User: The target is UPF0102 protein CAGGBEG34_180034 from Burkholderiaceae.

Target sequence: MMICNTHVKGASFETRALHYLQARALKCVARNVRFRCGEIDLVMRDASSVLVFVEVRARAGSHYGGALASIDQAKRARIQRAAHAYLSGWRGPLPACRFDTVTFDGAQVVWLRNAFSADTV

Starting nanobody, numbered sequentially: QLQLVESGGGLVQAGGSMRLSCAASGFTSTNIMGWHRQAPGKQRELVAKIYLSSTSYDDSVKGRFTISRDNTKNTVYLQMNSLKVEDTAVYYCAALPFSGGSGDVYWGQGTQVTVSS

Advisor: All structures and binding effects here are predictions rather than measurements, and may be mistaken.

User: Verdict on Lys49Glu+Phe98Ile in the binder?

Advisor: Predicted to be detrimental, so the starting design remains the baseline. Lys49 in CDR2 hydrogen-bonds to the backbone of target Ser88 and Trp90, while Phe98 in CDR3 rests against target Ala83, His84, Leu87, Cys97 and Phe99. The new design has no reliable pose. Glutamate cannot donate lysine's hydrogen bonds, a plausible cause, though the changes are not separated.

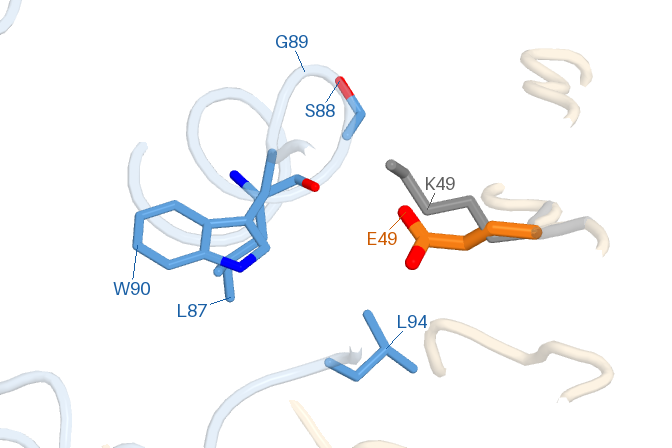
Lys49Glu overlaid on the earlier pose, with the old side chain gray, the new one orange and target residues, including Ser88 and Trp90, blue. These views use one predicted model apiece and draw its polar contacts as dashes; only those that persist from model to model count as bonds in the text.

User: Does Lys49Trp+Gly101His compromise binding relative to the baseline?

Advisor: Yes, predicted binding suffers, and the placement becomes uncertain. Tryptophan probably cannot reproduce lysine's bonds to the target backbone. Histidine may also crowd CDR3, where Gly101 only grazes the target around Phe99 and Phe116.

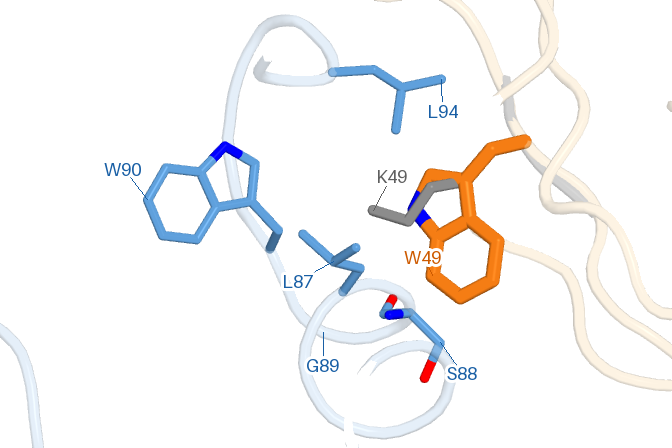
Lys49Trp overlaid on the earlier pose, near target Leu87, Ser88 and Trp90.

User: Can I order Tyr51Arg without worrying about losing binding?

Advisor: No, on this baseline binding is expected to drop. Tyr51 in CDR2 lies against target His84 and hydrogen-bonds to it. With arginine, no dependable pose emerges, so what replaces those contacts is unclear.

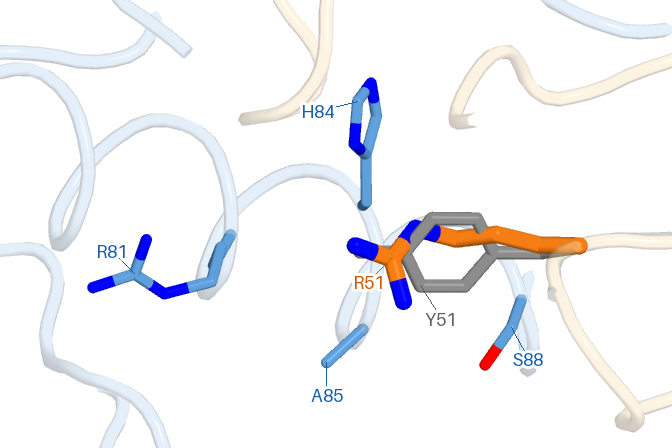
Tyr51Arg overlaid on the earlier pose, near target Arg81, His84 and Ser88.

User: Can you tell me whether Phe98Arg improves or worsens binding?

Advisor: Neither; the prediction looks neutral, and the baseline stays. Arginine gives up the ring's packing and only brushes target His84, Asp119 and Val121, while binder Ile32 loses target Leu94. New contacts may compensate: binder Leu2 meets target Val121, and binder Ser99 gains packing and a backbone hydrogen bond with target His84.

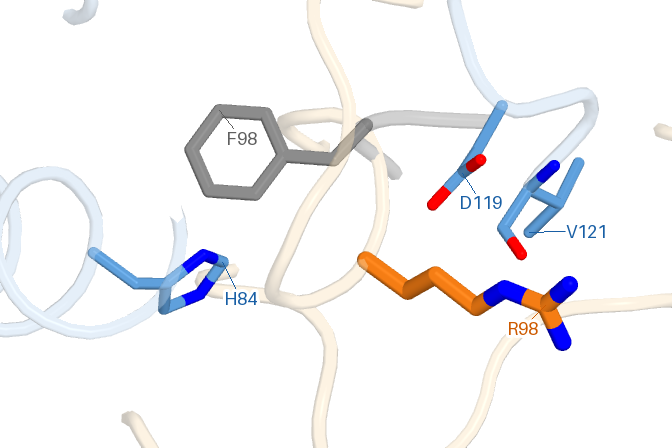
Phe98Arg near target His84, Asp119 and Val121, with the old binder overlaid on the new pose.

User: Does Ile32Thr+Tyr51Leu give better affinity than the baseline?

Advisor: No, poorer predicted affinity, without a convincing pose. Ile32 in CDR1 touches target His84, Leu87 and Leu94, a largely greasy patch that may suit the smaller, polar threonine less. Leucine at 51 also cannot make tyrosine's hydrogen bond. Either change could be responsible.

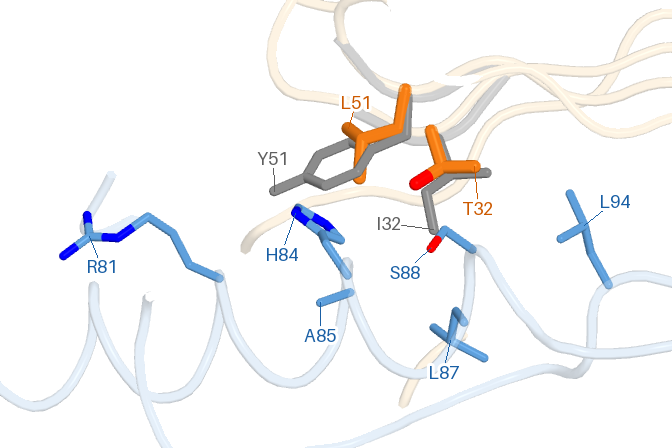
Ile32Thr+Tyr51Leu overlaid on the earlier pose, near target His84, Leu87 and Leu94.

User: Verdict on Ser102Ala+Val105Ile?

Advisor: Detrimental, by prediction. In CDR3, Ser102 skims target Cys97 and Asn114, and Val105 sits against target Leu94 and Pro95. Both changes are modest, yet the binder cannot be placed reliably. Isoleucine may overfill the space, or serine's hydroxyl may support the loop.

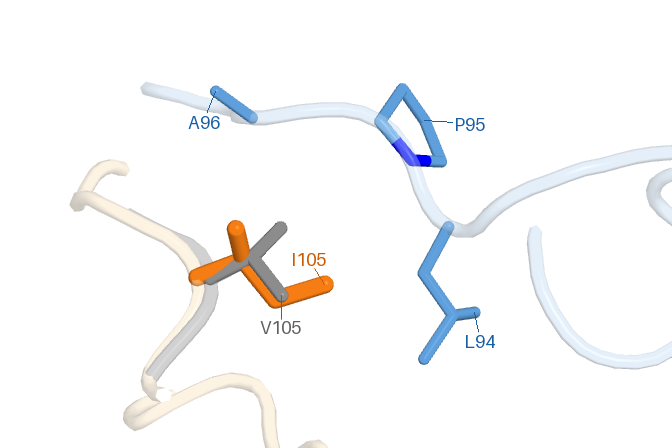
Val105Ile overlaid on the earlier pose, near target Leu94, Pro95 and Ala96.

User: Does Thr30Asn+Phe98Ile compromise binding?

Advisor: No, it is a predicted improvement and becomes the baseline. Position 30 in CDR1 loses its backbone hydrogen bond to target His84. Ile98 keeps contact with target His84, Cys97 and Phe99, though not Ala83 or Leu87. The backbones of binder Ile98 and Ser99 now bond to target Gln80, and binder Gly101 pairs backbone to backbone with target Phe99. The smaller hydrophobic side chain may let CDR3 settle closer, but Asn30 could contribute too.

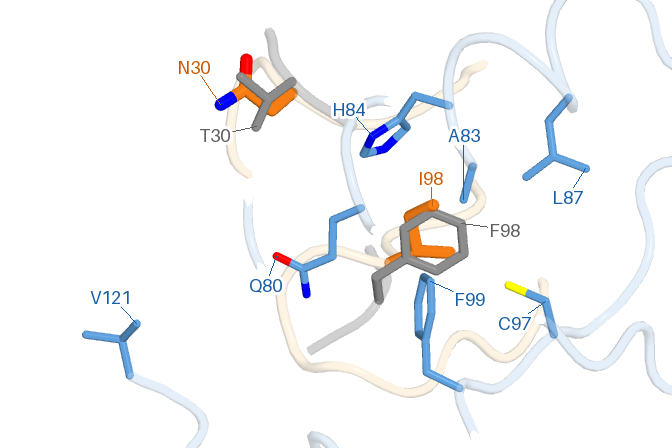
Thr30Asn+Phe98Ile with target Gln80, His84, Cys97 and Phe99.

User: Can I order Tyr51Thr+Val105Ser without losing binding?

Advisor: No, predicted binding drops sharply, and the pose is uncertain. Both side chains shrink. Threonine may fall short of target His84, which tyrosine reaches, and polar serine probably replaces valine poorly against target Leu94 and Pro95.

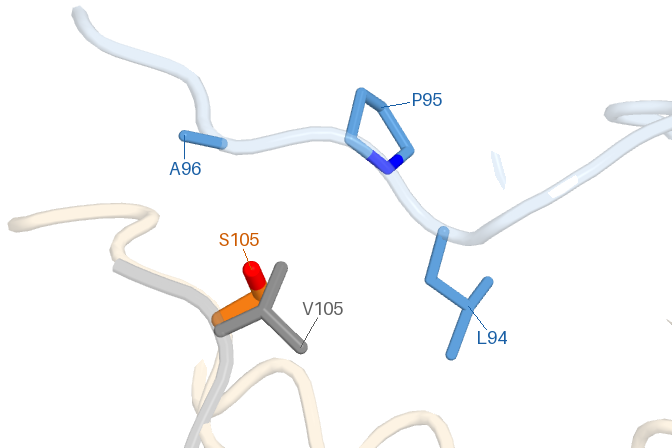
Val105Ser with target Leu94, Pro95 and Ala96.

User: Does Tyr51Arg improve or worsen binding on the current baseline?

Advisor: It improves predicted binding and is carried forward. Arg51 still leans on target His84, without tyrosine's hydrogen bond, and binder Ser99 loses its bond to target Gln80. These contacts do not explain the gain. Since the same change hurts the starting design, its effect appears to depend on Thr30Asn+Phe98Ile.

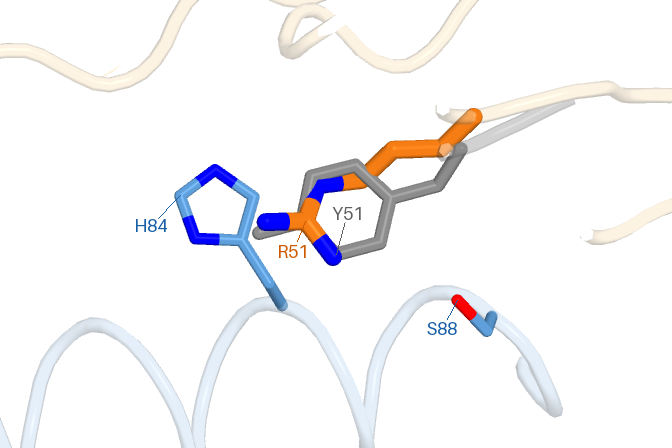
Tyr51Arg with target His84 and Ser88.

User: Does Leu96Arg give better affinity than the baseline?

Advisor: No, far poorer computed affinity. Leu96 in CDR3 rests on target Pro95, whereas the arginine design finds no trustworthy pose. A long, charged side chain probably fits badly beside this nonpolar surface.

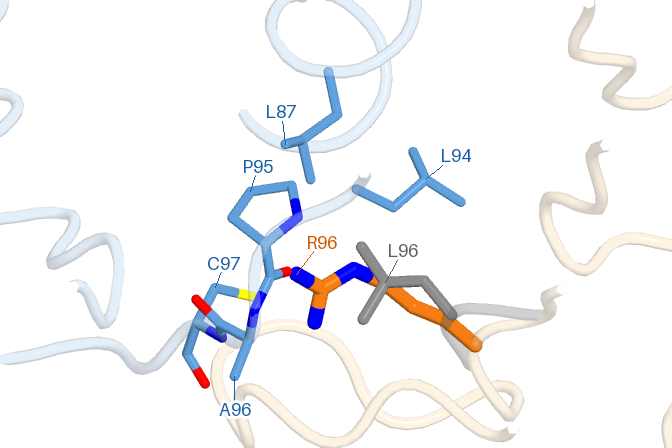
Leu96Arg overlaid on the earlier pose, near target Leu87, Leu94 and Pro95.

User: Verdict on Arg51His+Ser56Gly?

Advisor: Strongly detrimental in the prediction. His51 still meets target His84, but position 56 in CDR2 loses its faint touch on target Ser88. Binder Ile98 gains target Ala83, while binder Gly101 loses its backbone bond to target Phe99. That suggests CDR2 changes can disturb the seating of CDR3.

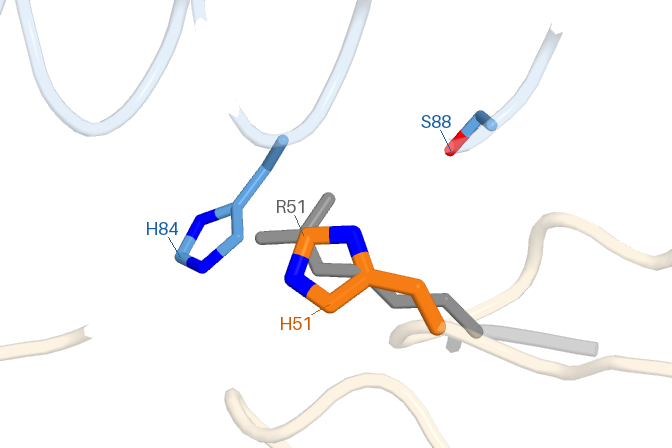
Arg51His with target His84 and Ser88.

User: Does Ser54Thr+Ile98Phe compromise binding relative to the baseline?

Advisor: Yes, modelled binding is much worse. Thr54 in CDR2 picks up a glancing contact with target Ser88. Phe98 reaches target Leu87 and makes a backbone bond to target Gln80. However, binder Leu96 loses target Pro95, binder Ser102 loses target Arg98, and binder Gly101 no longer pairs with target Phe99. The larger ring may prop the loop away.

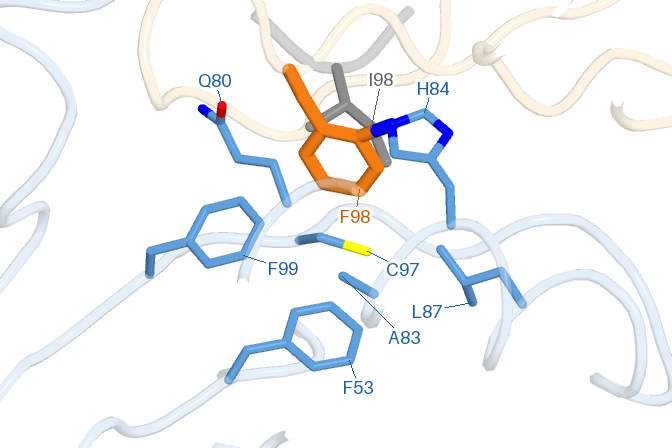
Ile98Phe with target Gln80, His84, Leu87, Cys97 and Phe99.

User: Can I order Gly100Asp+Gly101Glu without worrying about binding?

Advisor: No, a steep drop is expected, with no clear pose. These CDR3 glycines bond through their backbones to target Gln80 and Phe99, respectively. Adding side chains may obstruct that close approach, and two negative charges could repel each other or target Asp119.

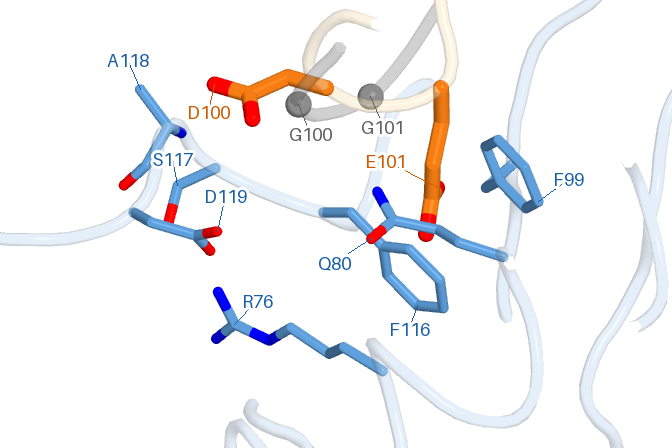
Gly100Asp+Gly101Glu overlaid on the earlier pose, near target Gln80, Phe99 and Asp119.

User: Can you tell me whether Ile32Leu+Gly100Phe improves or worsens binding?

Advisor: It worsens predicted binding. Leu32 keeps target Leu87 and Leu94 but loses His84. Phe100 trades the backbone bond to target Gln80 for slight contact with target Phe116, Ser117 and Ala118. Binder Leu96 gains target Cys97, but Gly101 loses its bond to target Phe99 and Val105 leaves target Leu94. The added bulk may displace CDR3.

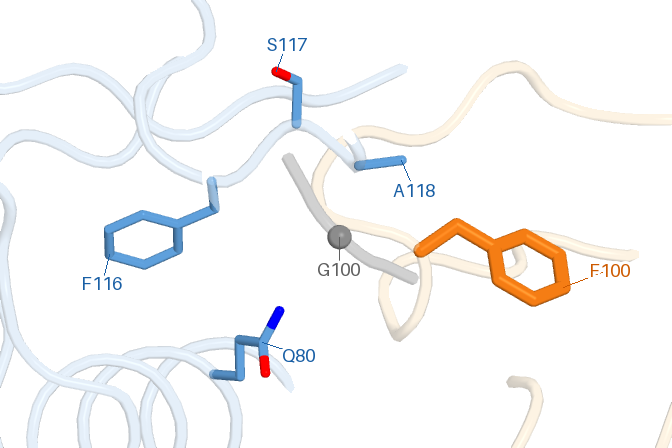
Gly100Phe with target Gln80, Phe116, Ser117 and Ala118.

User: Does Pro97Arg+Asp104Asn give better affinity than the baseline?

Advisor: Yes, better predicted affinity, so both changes join the baseline. Neither CDR3 position touches the target consistently, before or after, and binder Leu96 and Ser102 lose their packing with target Pro95 and Arg98, respectively. The contacts leave the gain unexplained; altered loop shape or a more positive charge might contribute.

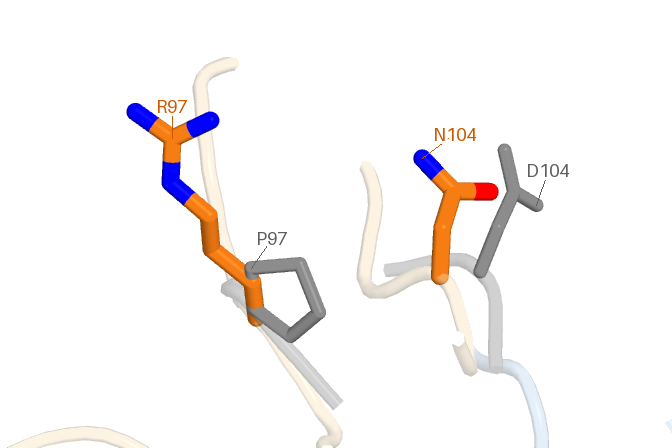
Pro97Arg+Asp104Asn, with no target residue close enough to draw.

User: Verdict on Ile32Arg+Gly103Phe?

Advisor: Predicted to be highly detrimental, with no settled pose. Arginine brings charge to where Ile32 meets target Leu87 and Leu94. Phenylalanine adds bulk where Gly103 in CDR3 pairs with the backbone of target Cys97. Either could disrupt the fit.

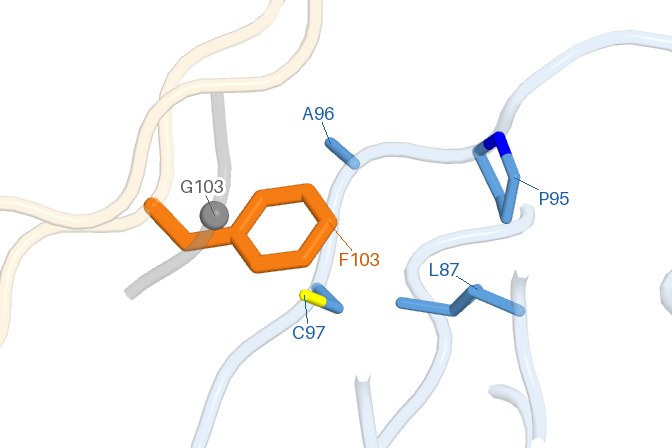
Gly103Phe overlaid on the earlier pose, near target Pro95, Ala96 and Cys97.

User: Does Arg51Leu+Gly101Ile compromise binding?

Advisor: Yes, severely, according to the prediction. Leu51 only grazes target His84 and Ser88, and Ile101 rests on target Ser117 instead of pairing with Phe99. Binder Lys49 and Gly100 lose hydrogen bonds to target Leu87 and Gln80, and Ile98 shifts from target Cys97 to Ala83. New contacts from binder Asn30 and Ile32 to target His84 apparently cannot compensate.

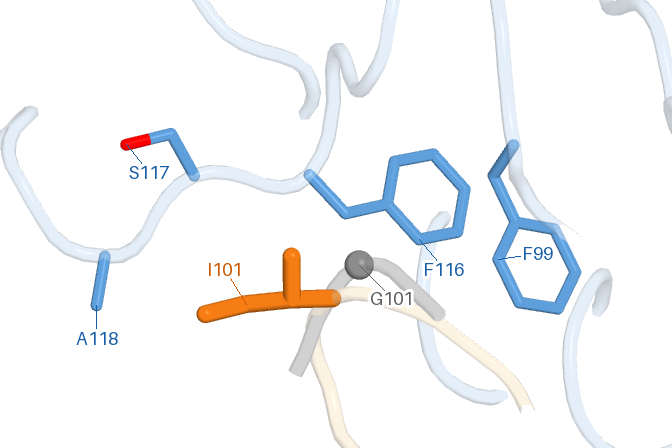
Gly101Ile with target Phe99, Phe116 and Ser117.

User: Can I order Ser54Thr alone without losing binding?

Advisor: Yes, binding is expected to hold steady, and the baseline is unchanged. Neither residue makes lasting contact with the target. This points to Ile98Phe as the likelier culprit in the earlier pair, although the baselines differ.

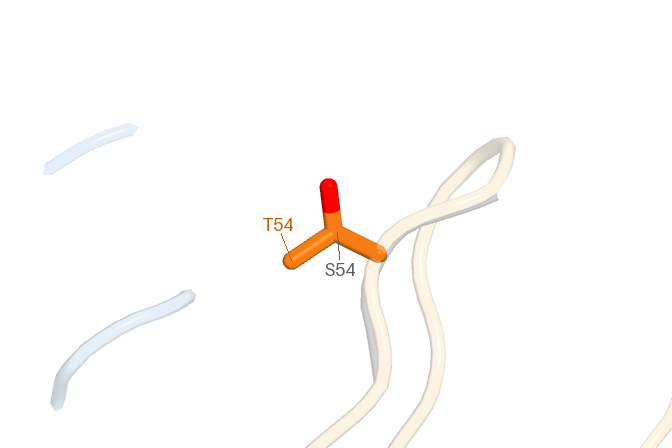
Ser54Thr, with no target residue near enough to show.

User: Which design comes out best?

Advisor: The one carrying Thr30Asn+Tyr51Arg+Pro97Arg+Phe98Ile+Asp104Asn. It is predicted to bind far better than the start, with a confidently modelled interface.

Its sequence: QLQLVESGGGLVQAGGSMRLSCAASGFTSNNIMGWHRQAPGKQRELVAKIRLSSTSYDDSVKGRFTISRDNTKNTVYLQMNSLKVEDTAVYYCAALRISGGSGNVYWGQGTQVTVSS

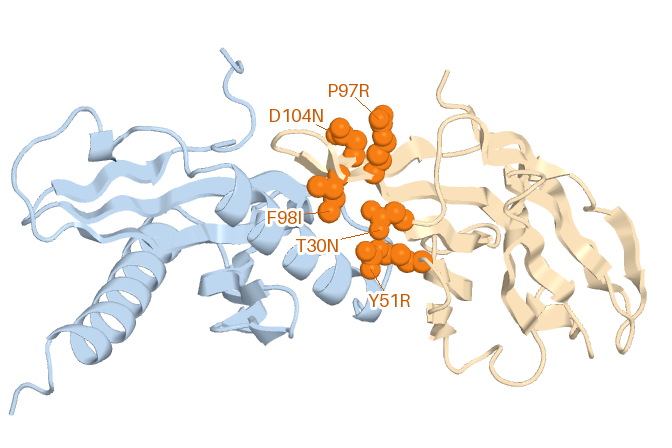
The whole final complex, with the target pale blue, the binder pale orange and changed side chains as orange spheres.

User: What does this target want from a binder?

Advisor: The predictions favor a CDR3 that binds through its backbone, with glycines at 100, 101 and 103 bonding to target Gln80, Phe99 and Cys97, respectively. In that arrangement, isoleucine seems to suit position 98 better than phenylalanine, fitting against target Gln80, His84, Cys97 and Phe99.

They also favor aliphatic side chains at binder 32, 96 and 105, covering target Leu87, Leu94 and Pro95. Binder Lys49 supplies hydrogen bonds to the backbone at the end of the target helix. Arg51 lies against target His84, but helps only with Thr30Asn+Phe98Ile in place. Framework His36 and Leu46, never varied, hold the target loop from Gly92 to Leu94, while binder Arg97 and Asn104 are favored as a pair without direct contact.

The predictions argue against charge or polarity on the hydrophobic patch, bulky or acidic replacements for those glycines, and glutamate or tryptophan at 49. Most of these warnings come from paired changes, so the blame on any single position is tentative.